Side-chain requirements of a minibinder for a Roseivirga STAS/SEC14 domain-containing protein

Target sequence: MLLMVGYDDELNHVFGKIEGALTKDIASSYLSKVAEIAQENKCRKVITDLREAELFANQKEIEILSKELKGIGIEFGLKRAVLISKNINDYKVWENYNFRNGFKDIRLFSDEGVALEWMKL

Starting binder, 67 residues: LRDLAREIEREPPGVEVRVRYDEEDGFRVLDLTNRDHPSRTITFRIRRADPRQRDAVRRWVRRFARR

Backbone model:
Amino acid sequence: MLLMVGYDDELNHVFGKIEGALTKDIASSYLSKVAEIAQENKCRKVITDLREAELFANQKEIEILSKELKGIGIEFGLKRAVLISKNINDYKVWENYNFRNGFKDIRLFSDEGVALEWMKL
Amino acid sequence: LRDLAREIEREPPGVEVRVRYDEEDGFRVLDLTNRDHPSRTITFRIRRADPRQRDAVRRWVRRFARR
Repeated sequence: MLLMVGYDDELNHVFGKIEGALTKDIASSYLSKVAEIAQENKCRKVITDLREAELFANQKEIEILSKELKGIGIEFGLKRAVLISKNINDYKVWENYNFRNGFKDIRLFSDEGVALEWMKL
Repeated sequence: LRDLAREIEREPPGVEVRVRYDEEDGFRVLDLTNRDHPSRTITFRIRRADPRQRDAVRRWVRRFARR
């Protein structure tokens, strides 16, 4: 299990990666660290790489996590690009729950370059 | 994990490494800071430092290294 979070001062974004079993608790812990680093650097952009994560959260857990985002410290306007390669439907459920809870600036990508261009907009 | 930290600091990229243990979640933690760009940071949280995870850390350190 590898959980990585950092800040790139040249691109002005938080970046992160999860390798291994992505449970609700791991996702919650990751998002808390993202929120902390984003706040510390006054950063409103995050890119998260889940292409090597093994998703272990079901749809109920995904829904619960989406309702916890504000309490974790995720701002409504935080721009979040998420890189995926599998479990597309489950991540779309995550995106939809984020939208329902007012977190509309989240998008899924398979191509890192496309995600980076989207973050510039 | 301290041997990986010493390996990283031995490379001449201007990176400082701190090793700690998070007792609440059981992760070994590596905090990396670029000495020339103190706001540039990366944190690795690892339960086991197996060869694949050591290689992943090395790849990210090279990207993180001094510019």

The target is a STAS/SEC14 domain-containing protein from Roseivirga, and the site centres on its N-terminal strand. In the starting design, the binder's third strand runs alongside it, with T41, T43 and R45 making backbone hydrogen bonds to target Y7, V5 and L3. Binder F27, I42, F44, I46, Q53 and W60 cover a largely hydrophobic surface that includes target M1, L2, M4, F15 and I26. Binder R40 and R67 meet the acidic target loop containing D9 and E10. All structures and outcomes here are computational predictions, and none has been tested by experiment.

Every substitution is made in the binder. Each mutant is built on, and compared with, the best design up to that point, called the current lead.

1. Mutant R47→Q is predicted to behave as a compromised binder relative to the starting design. R47, on the third strand, only grazes target M1 and I26. With the shorter, neutral glutamine, the binder cannot be placed on the target with confidence, so there are no new contacts to interpret. The arginine may matter more than its light contact suggests, and it is retained.

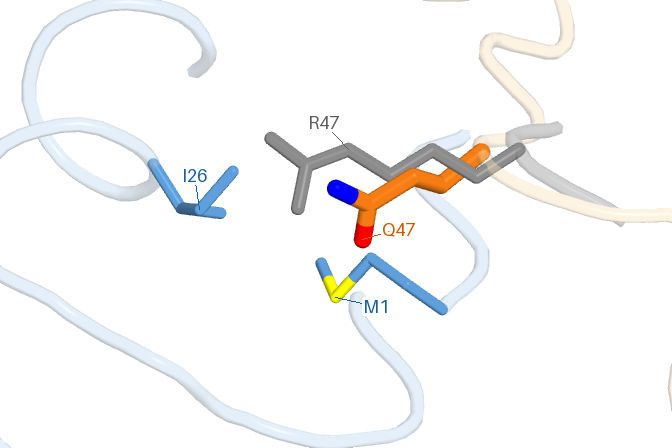
Binder R47→Q beside target M1 and I26, with the old side chain in gray, the new one in orange and target residues in blue. Dashes in these pictures mark polar contacts in a single prediction; the text follows the consensus of the predictions, so the two can differ.

2. Once P51→E is made, the binder is expected to grip the target more tightly than the current lead does. Neither residue at this second-helix position makes lasting contact with the target. Elsewhere, binder V57 comes to rest against target L2, while binder R45 loses its side-chain contact with target L3. Replacing proline could alter how the helix sits, but the contacts do not establish a cause. E51 is carried forward.

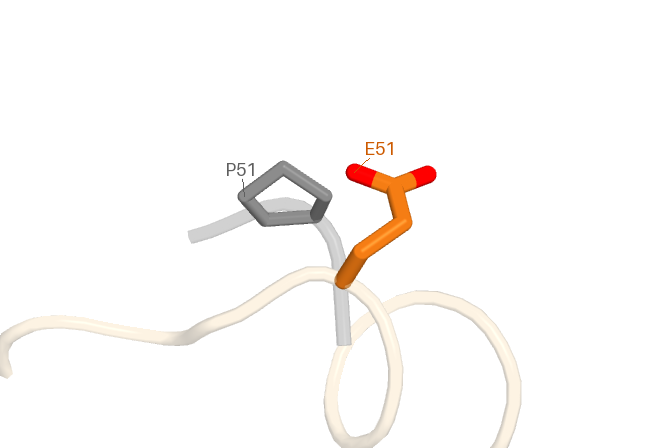
Binder P51→E, with no target residue near enough to be drawn.

3. S39→K/Q53→I, compared with the current lead, is stronger in predicted binding. Loop residue 39 moves from target Y7 to D9, bringing a positive side chain to the acidic loop. In the second helix, I53 gives up the glutamine's hydrogen bond to the target M1 backbone but still lies against M1 and L2, nonpolar partners that suit isoleucine. Binder V57 loses its contact with target L2. Either substitution could account for the gain, and both enter the lead.

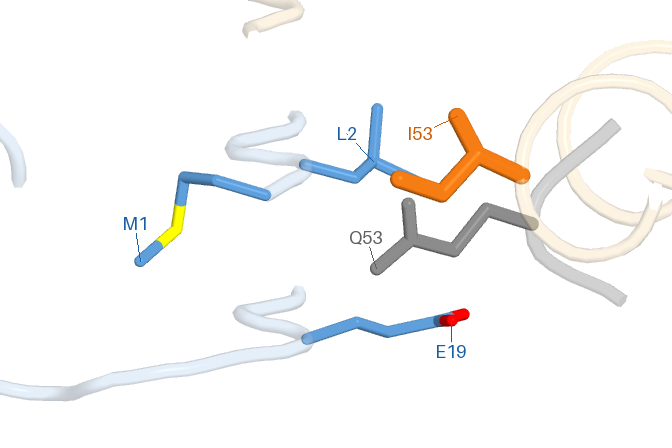
Binder Q53→I with target M1, L2 and E19.

4. The computed affinity of R40→Y/F44→L, set against the current lead, comes out far behind. In its loop, R40 forms salt bridges with target D9 and E10, whereas the neutral tyrosine leans on target Y7, D8 and F15. On the third strand, L44 touches target L2 and M4 as the phenylalanine does. Binder W60 shifts from target F15 to K17, and binder R67 pairs with target D8. Lost charge pairing is a plausible cost, but this mutant cannot separate the substitutions. Neither is kept.

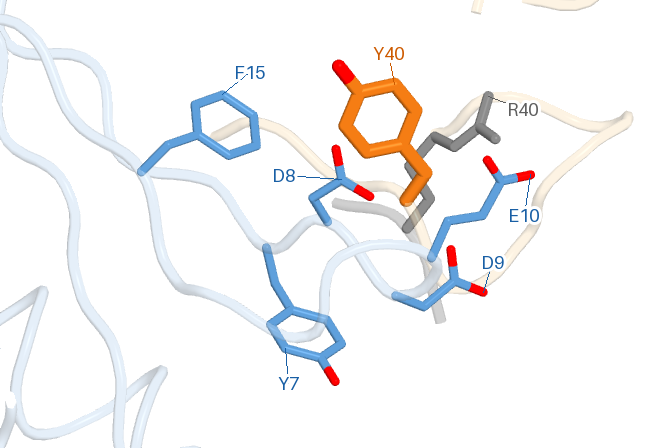
Binder R40→Y with target Y7, D8, D9, E10 and F15.

5. Against the current lead, R47→F is predicted to leave a much poorer binder. In this lead R47 touches target M1 and makes a backbone hydrogen bond to it. Phenylalanine preserves both interactions, and binder R67 gains a salt bridge to target D8, so the contacts do not explain the drop. Both glutamine and phenylalanine remove a long, positively charged side chain, which may be what this position needs. R47 stays.

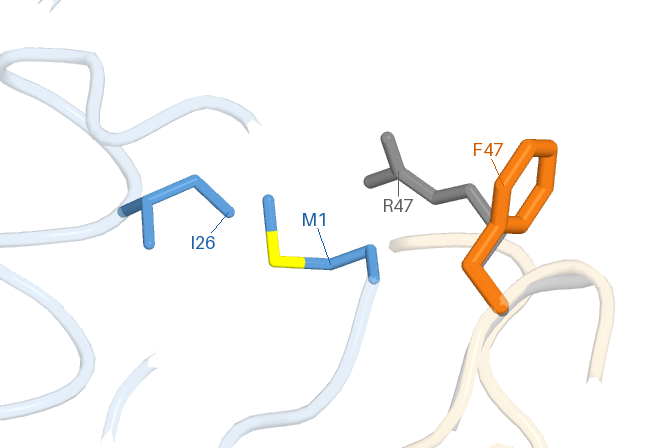
Binder R47→F with target M1 and I26.

6. Mutant F27→W/R67→H behaves, in the prediction, as a binder roughly equivalent to the current lead. On the second strand, tryptophan covers the same target residues as phenylalanine: M1, L3 and I26. At the C-terminus, histidine and arginine alike only brush target E10. Binder R45 draws nearer to target K33, and binder W60 reaches target K17. The hydrophobic patch appears to accept a larger ring, although opposing effects of the substitutions could cancel. The lead is unchanged.

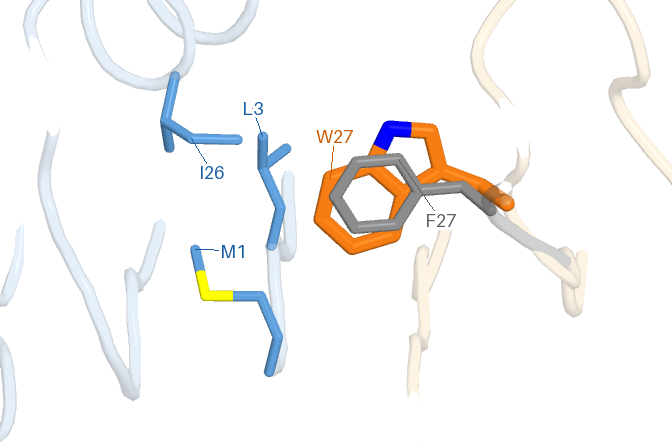
Binder F27→W with target M1, L3 and I26.

7. With W60→H in place, the binder is predicted to hold the target more tightly than the current lead does. W60, in the second helix, lies against target M4 and F15, and the smaller histidine keeps only M4. Binder R45 meanwhile settles against target K33 despite their like charges. A compact, more polar ring may fit this spot more easily, though that is an inference from a gain that comes with less direct contact. H60 is adopted.

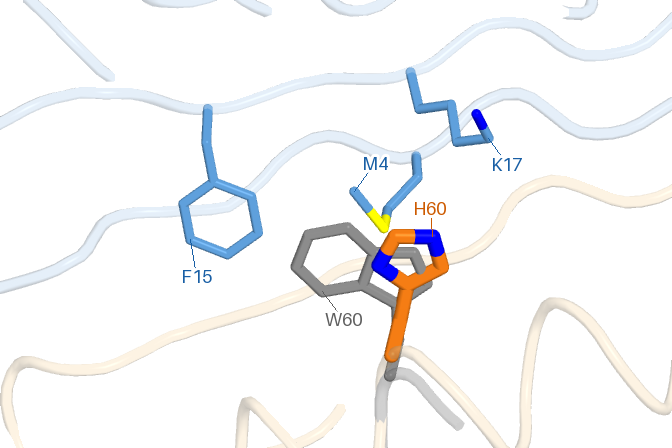
Binder W60→H with target M4, F15 and K17.

8. F44→V is much weaker than the current lead in modelled binding. Phenylalanine spans target L2 and M4, but valine reaches only M4. Other binder contacts also disappear: F27 with target L3, R45 with K33 and I46 with L2. A new contact between binder F64 and target F15 does not make up the difference. The large ring probably fills space that supports the surrounding interface, and F44 is retained.

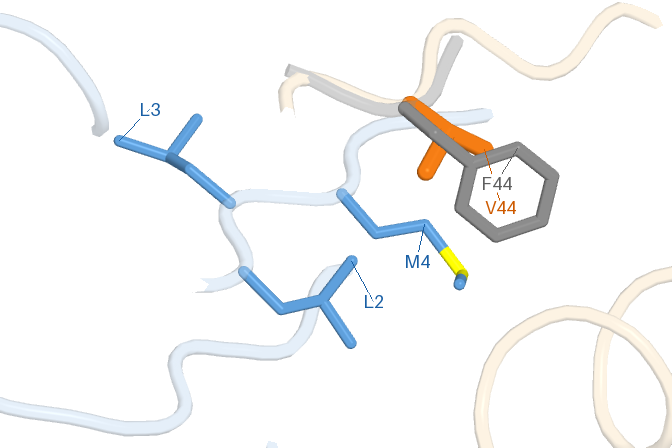
Binder F44→V with target L2, L3 and M4.

9. The predicted affinity of F27→L falls far behind that of the current lead. Leucine keeps the contact with target M1 but loses L3 and I26. Tryptophan reaches this whole patch in mutant 6, so the position seems to need the breadth of an aromatic ring as well as hydrophobicity. F27 remains.

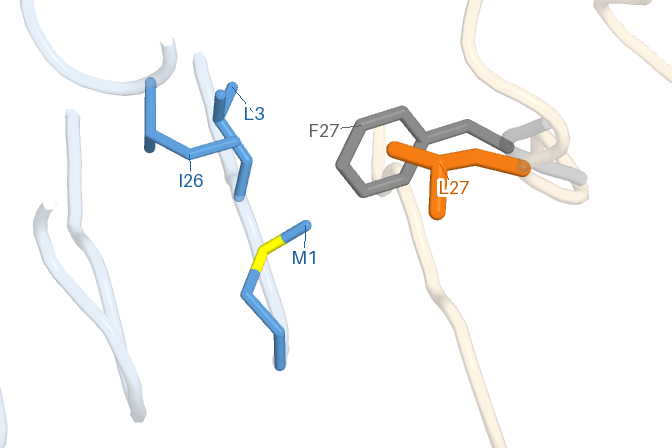
Binder F27→L with target M1, L3 and I26.

10. Relative to the current lead, R45→V is expected to give a poorer binder. Valine keeps the backbone hydrogen bond to target L3, still touches L3 and K33, and removes the positive charge next to K33. However, binder F27 loses target L3, and binder R47 loses its backbone bond to target M1. These losses at the end of the paired strands may outweigh any relief of repulsion. The substitution is dropped.

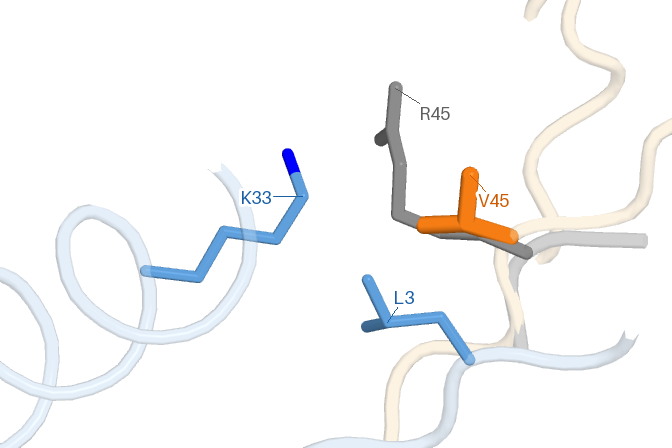
Binder R45→V with target L3 and K33.

11. Mutant R40→M is modelled as a compromised binder beside the current lead. Methionine is long and flexible like arginine but uncharged, and it rests against target D8 without the salt bridges to D9 and E10. Binder R45 also loses contact with target K33. Length alone appears insufficient at this acidic loop, and R40 is kept.

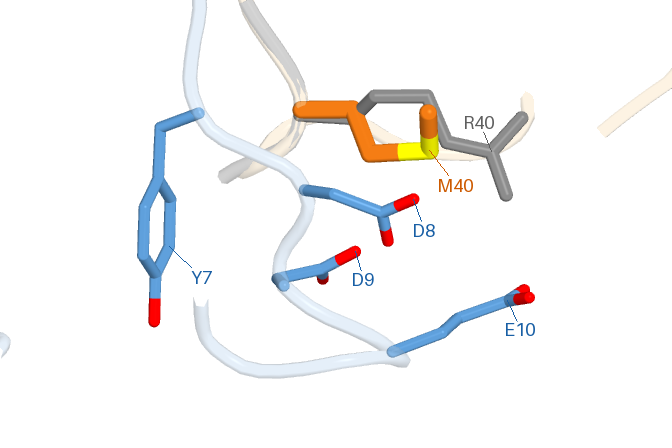
Binder R40→M with target Y7, D8, D9 and E10.

12. Once F44→L is made alone, the binder is expected to grip the target far more loosely than the current lead does. Leucine still touches target L2 and M4. The binder even gains a salt bridge from R59 to target E52 and a hydrogen bond from H60 to target E19, so the contacts do not account for the loss. Together with the valine result, this suggests that the ring's volume or flat shape matters. The same substitution may have contributed to the decline of mutant 4, and it is again discarded.

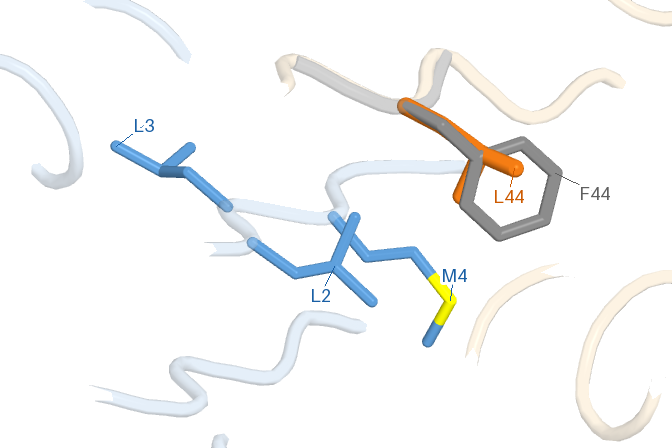
Binder F44→L with target L2, L3 and M4.

13. V19→A/R63→H, set beside the current lead, is stronger in computed binding. Binder position 19, on the first strand, has no persistent target contact as either valine or alanine. In the second helix, R63 forms a salt bridge with target E112, which histidine gives up without finding a stable new partner. That bridge is evidently dispensable in this combination, but the contacts neither explain the gain nor assign it to one substitution. Both are carried forward.

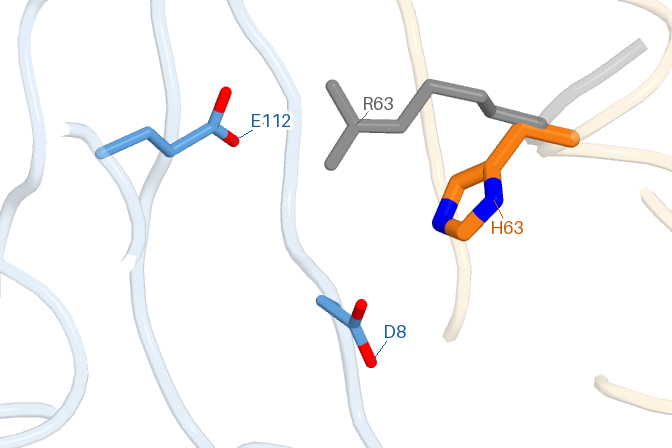
Binder R63→H with target D8 and E112.

14. The modelled affinity of R40→T comes out far behind that of the current lead. The short threonine makes a hydrogen bond to the backbone of target D9 in place of the salt bridges to D9 and E10. Binder I53 also loses contact with target M1. As with tyrosine and methionine, a neutral residue seems unable to replace the charge pairing, and the lead keeps R40.

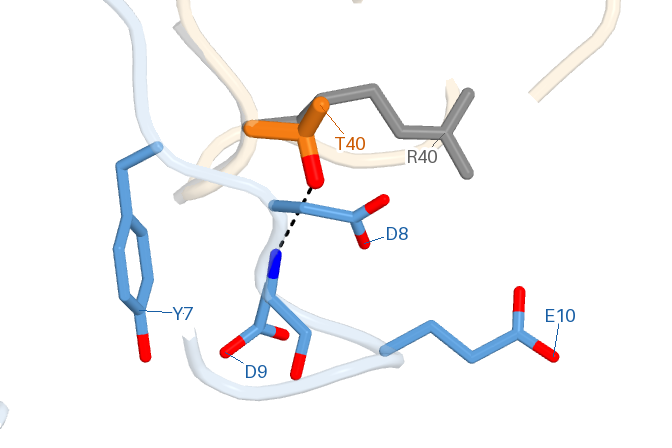
Binder R40→T with target Y7, D8, D9 and E10.

15. Against the current lead, R28→L/R40→T is predicted to leave a much poorer binder. Position 28, on the second strand, makes no lasting target contact before or after, and T40 again trades the salt bridges for a bond to the target D9 backbone. Binder I42, V57 and H60 gain contacts with target G6, L2 and K17, while binder F27, R45 and I53 lose theirs with target I26, L3 and M1. R40→T alone produces a large decline, and R28→L does not rescue it. Neither is adopted.

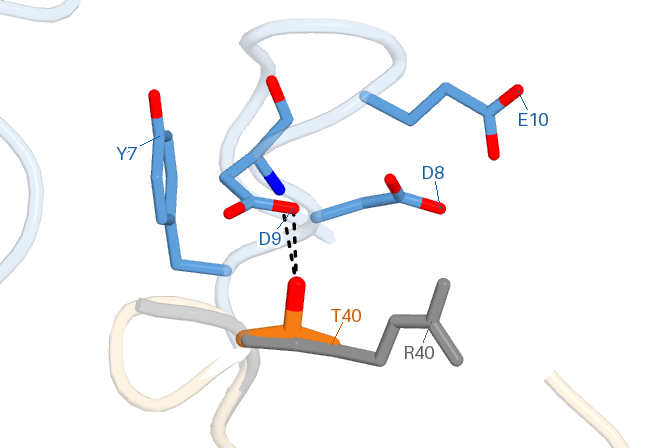
Binder R40→T, in the double mutant, with target Y7, D8, D9 and E10.

16. Mutant V57→I is predicted to behave as a weaker binder than the current lead. In the second helix, valine only skims target L2, whereas isoleucine sits firmly against it. The added hydrophobic contact does not explain the decline. One possibility is that the extra methyl group crowds a residue already contacted by binder F44, I46 and I53. V57 is retained.

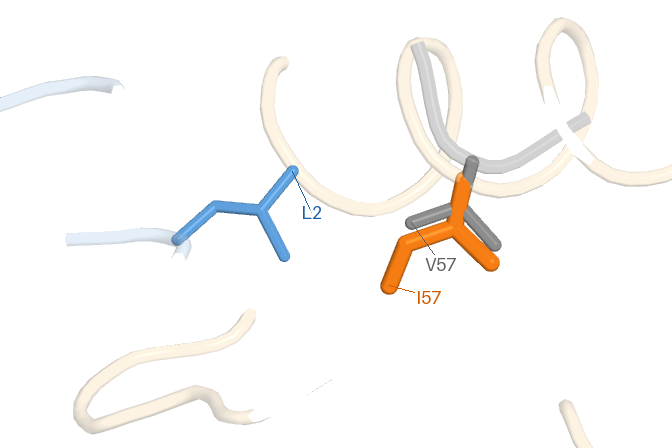
Binder V57→I with target L2.

17. With R45→E/I46→M, the binder is expected to hold the target much more loosely than the current lead does. E45 keeps the arginine's contacts and turns the like-charge pairing with target K33 into a salt bridge. M46 touches target L2 as isoleucine does, though it lacks the β-branching that favors strands. Binder R47 loses its backbone bond to target M1, as it does with R45→V, and binder I53 also loses M1. Loosening at this end may outweigh the new bridge, but neither substitution can be singled out. Both are discarded.

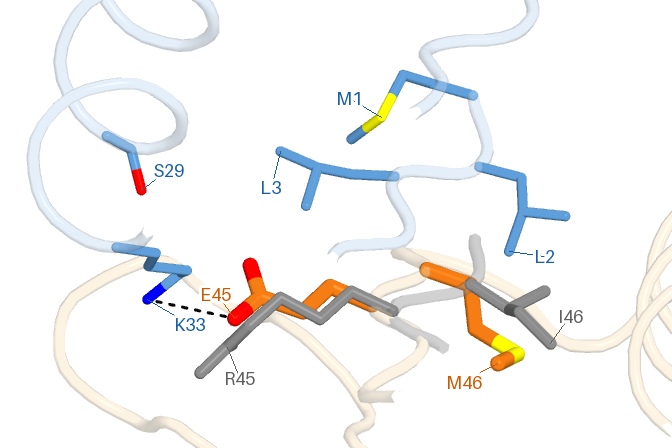
Binder R45→E/I46→M with target M1, L2, L3, S29 and K33.

18. D25→S is about equivalent to the current lead in predicted binding. Neither residue in this loop has a consistent target contact. Binder R45 moves away from target K33 and forms a hydrogen bond with target S29, so separating these like charges again brings no evident benefit. The lead is unchanged.

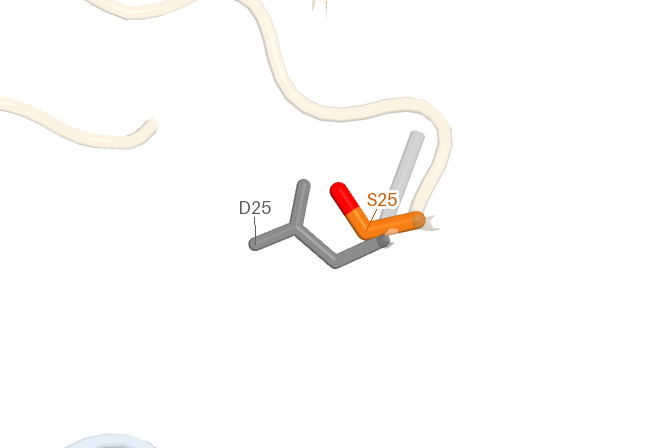
Binder D25→S, with no target residue within drawing range.

The best design overall is mutant 13, which carries V19→A/S39→K/P51→E/Q53→I/W60→H/R63→H. It is predicted to bind far better than the starting design, and its interface is modelled with confidence.

Final binder: LRDLAREIEREPPGVEVRARYDEEDGFRVLDLTNRDHPKRTITFRIRRADERIRDAVRRHVRHFARR

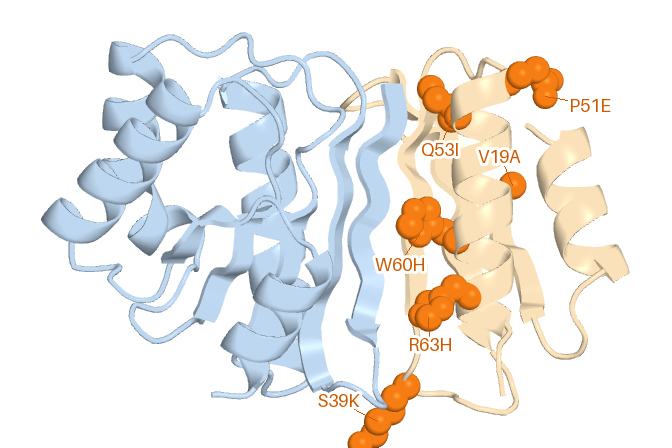
The final complex, with the target in pale blue, the binder in pale orange and side chains that differ from the start as orange spheres.

The predictions favor a binder that pairs with the target's first strand through backbone hydrogen bonds from positions 41, 43, 45 and 47 to target Y7, V5, L3 and M1. Around this pairing they favor phenylalanine at 44 over target L2 and M4, and an aromatic ring at 27 over target M1 and I26. Isoleucines at 42, 46 and 53 complete the hydrophobic cover in the best design, although none is tested in isolation. Arginine is preferred at 40, where it meets target D9 and E10, and also at 47 and 45, despite the nearness of the latter to target K33. In the helix, the smaller residue fares better at both positions compared singly for size: histidine at 60 and valine at 57.

The predictions disfavor neutral residues at 40, smaller aliphatic side chains at 27 or 44, and the tested replacements of R45 and R47. They also caution against adding bulk beside target L2 or pursuing extra salt bridges for their own sake, since new contacts repeatedly accompany weaker computed binding.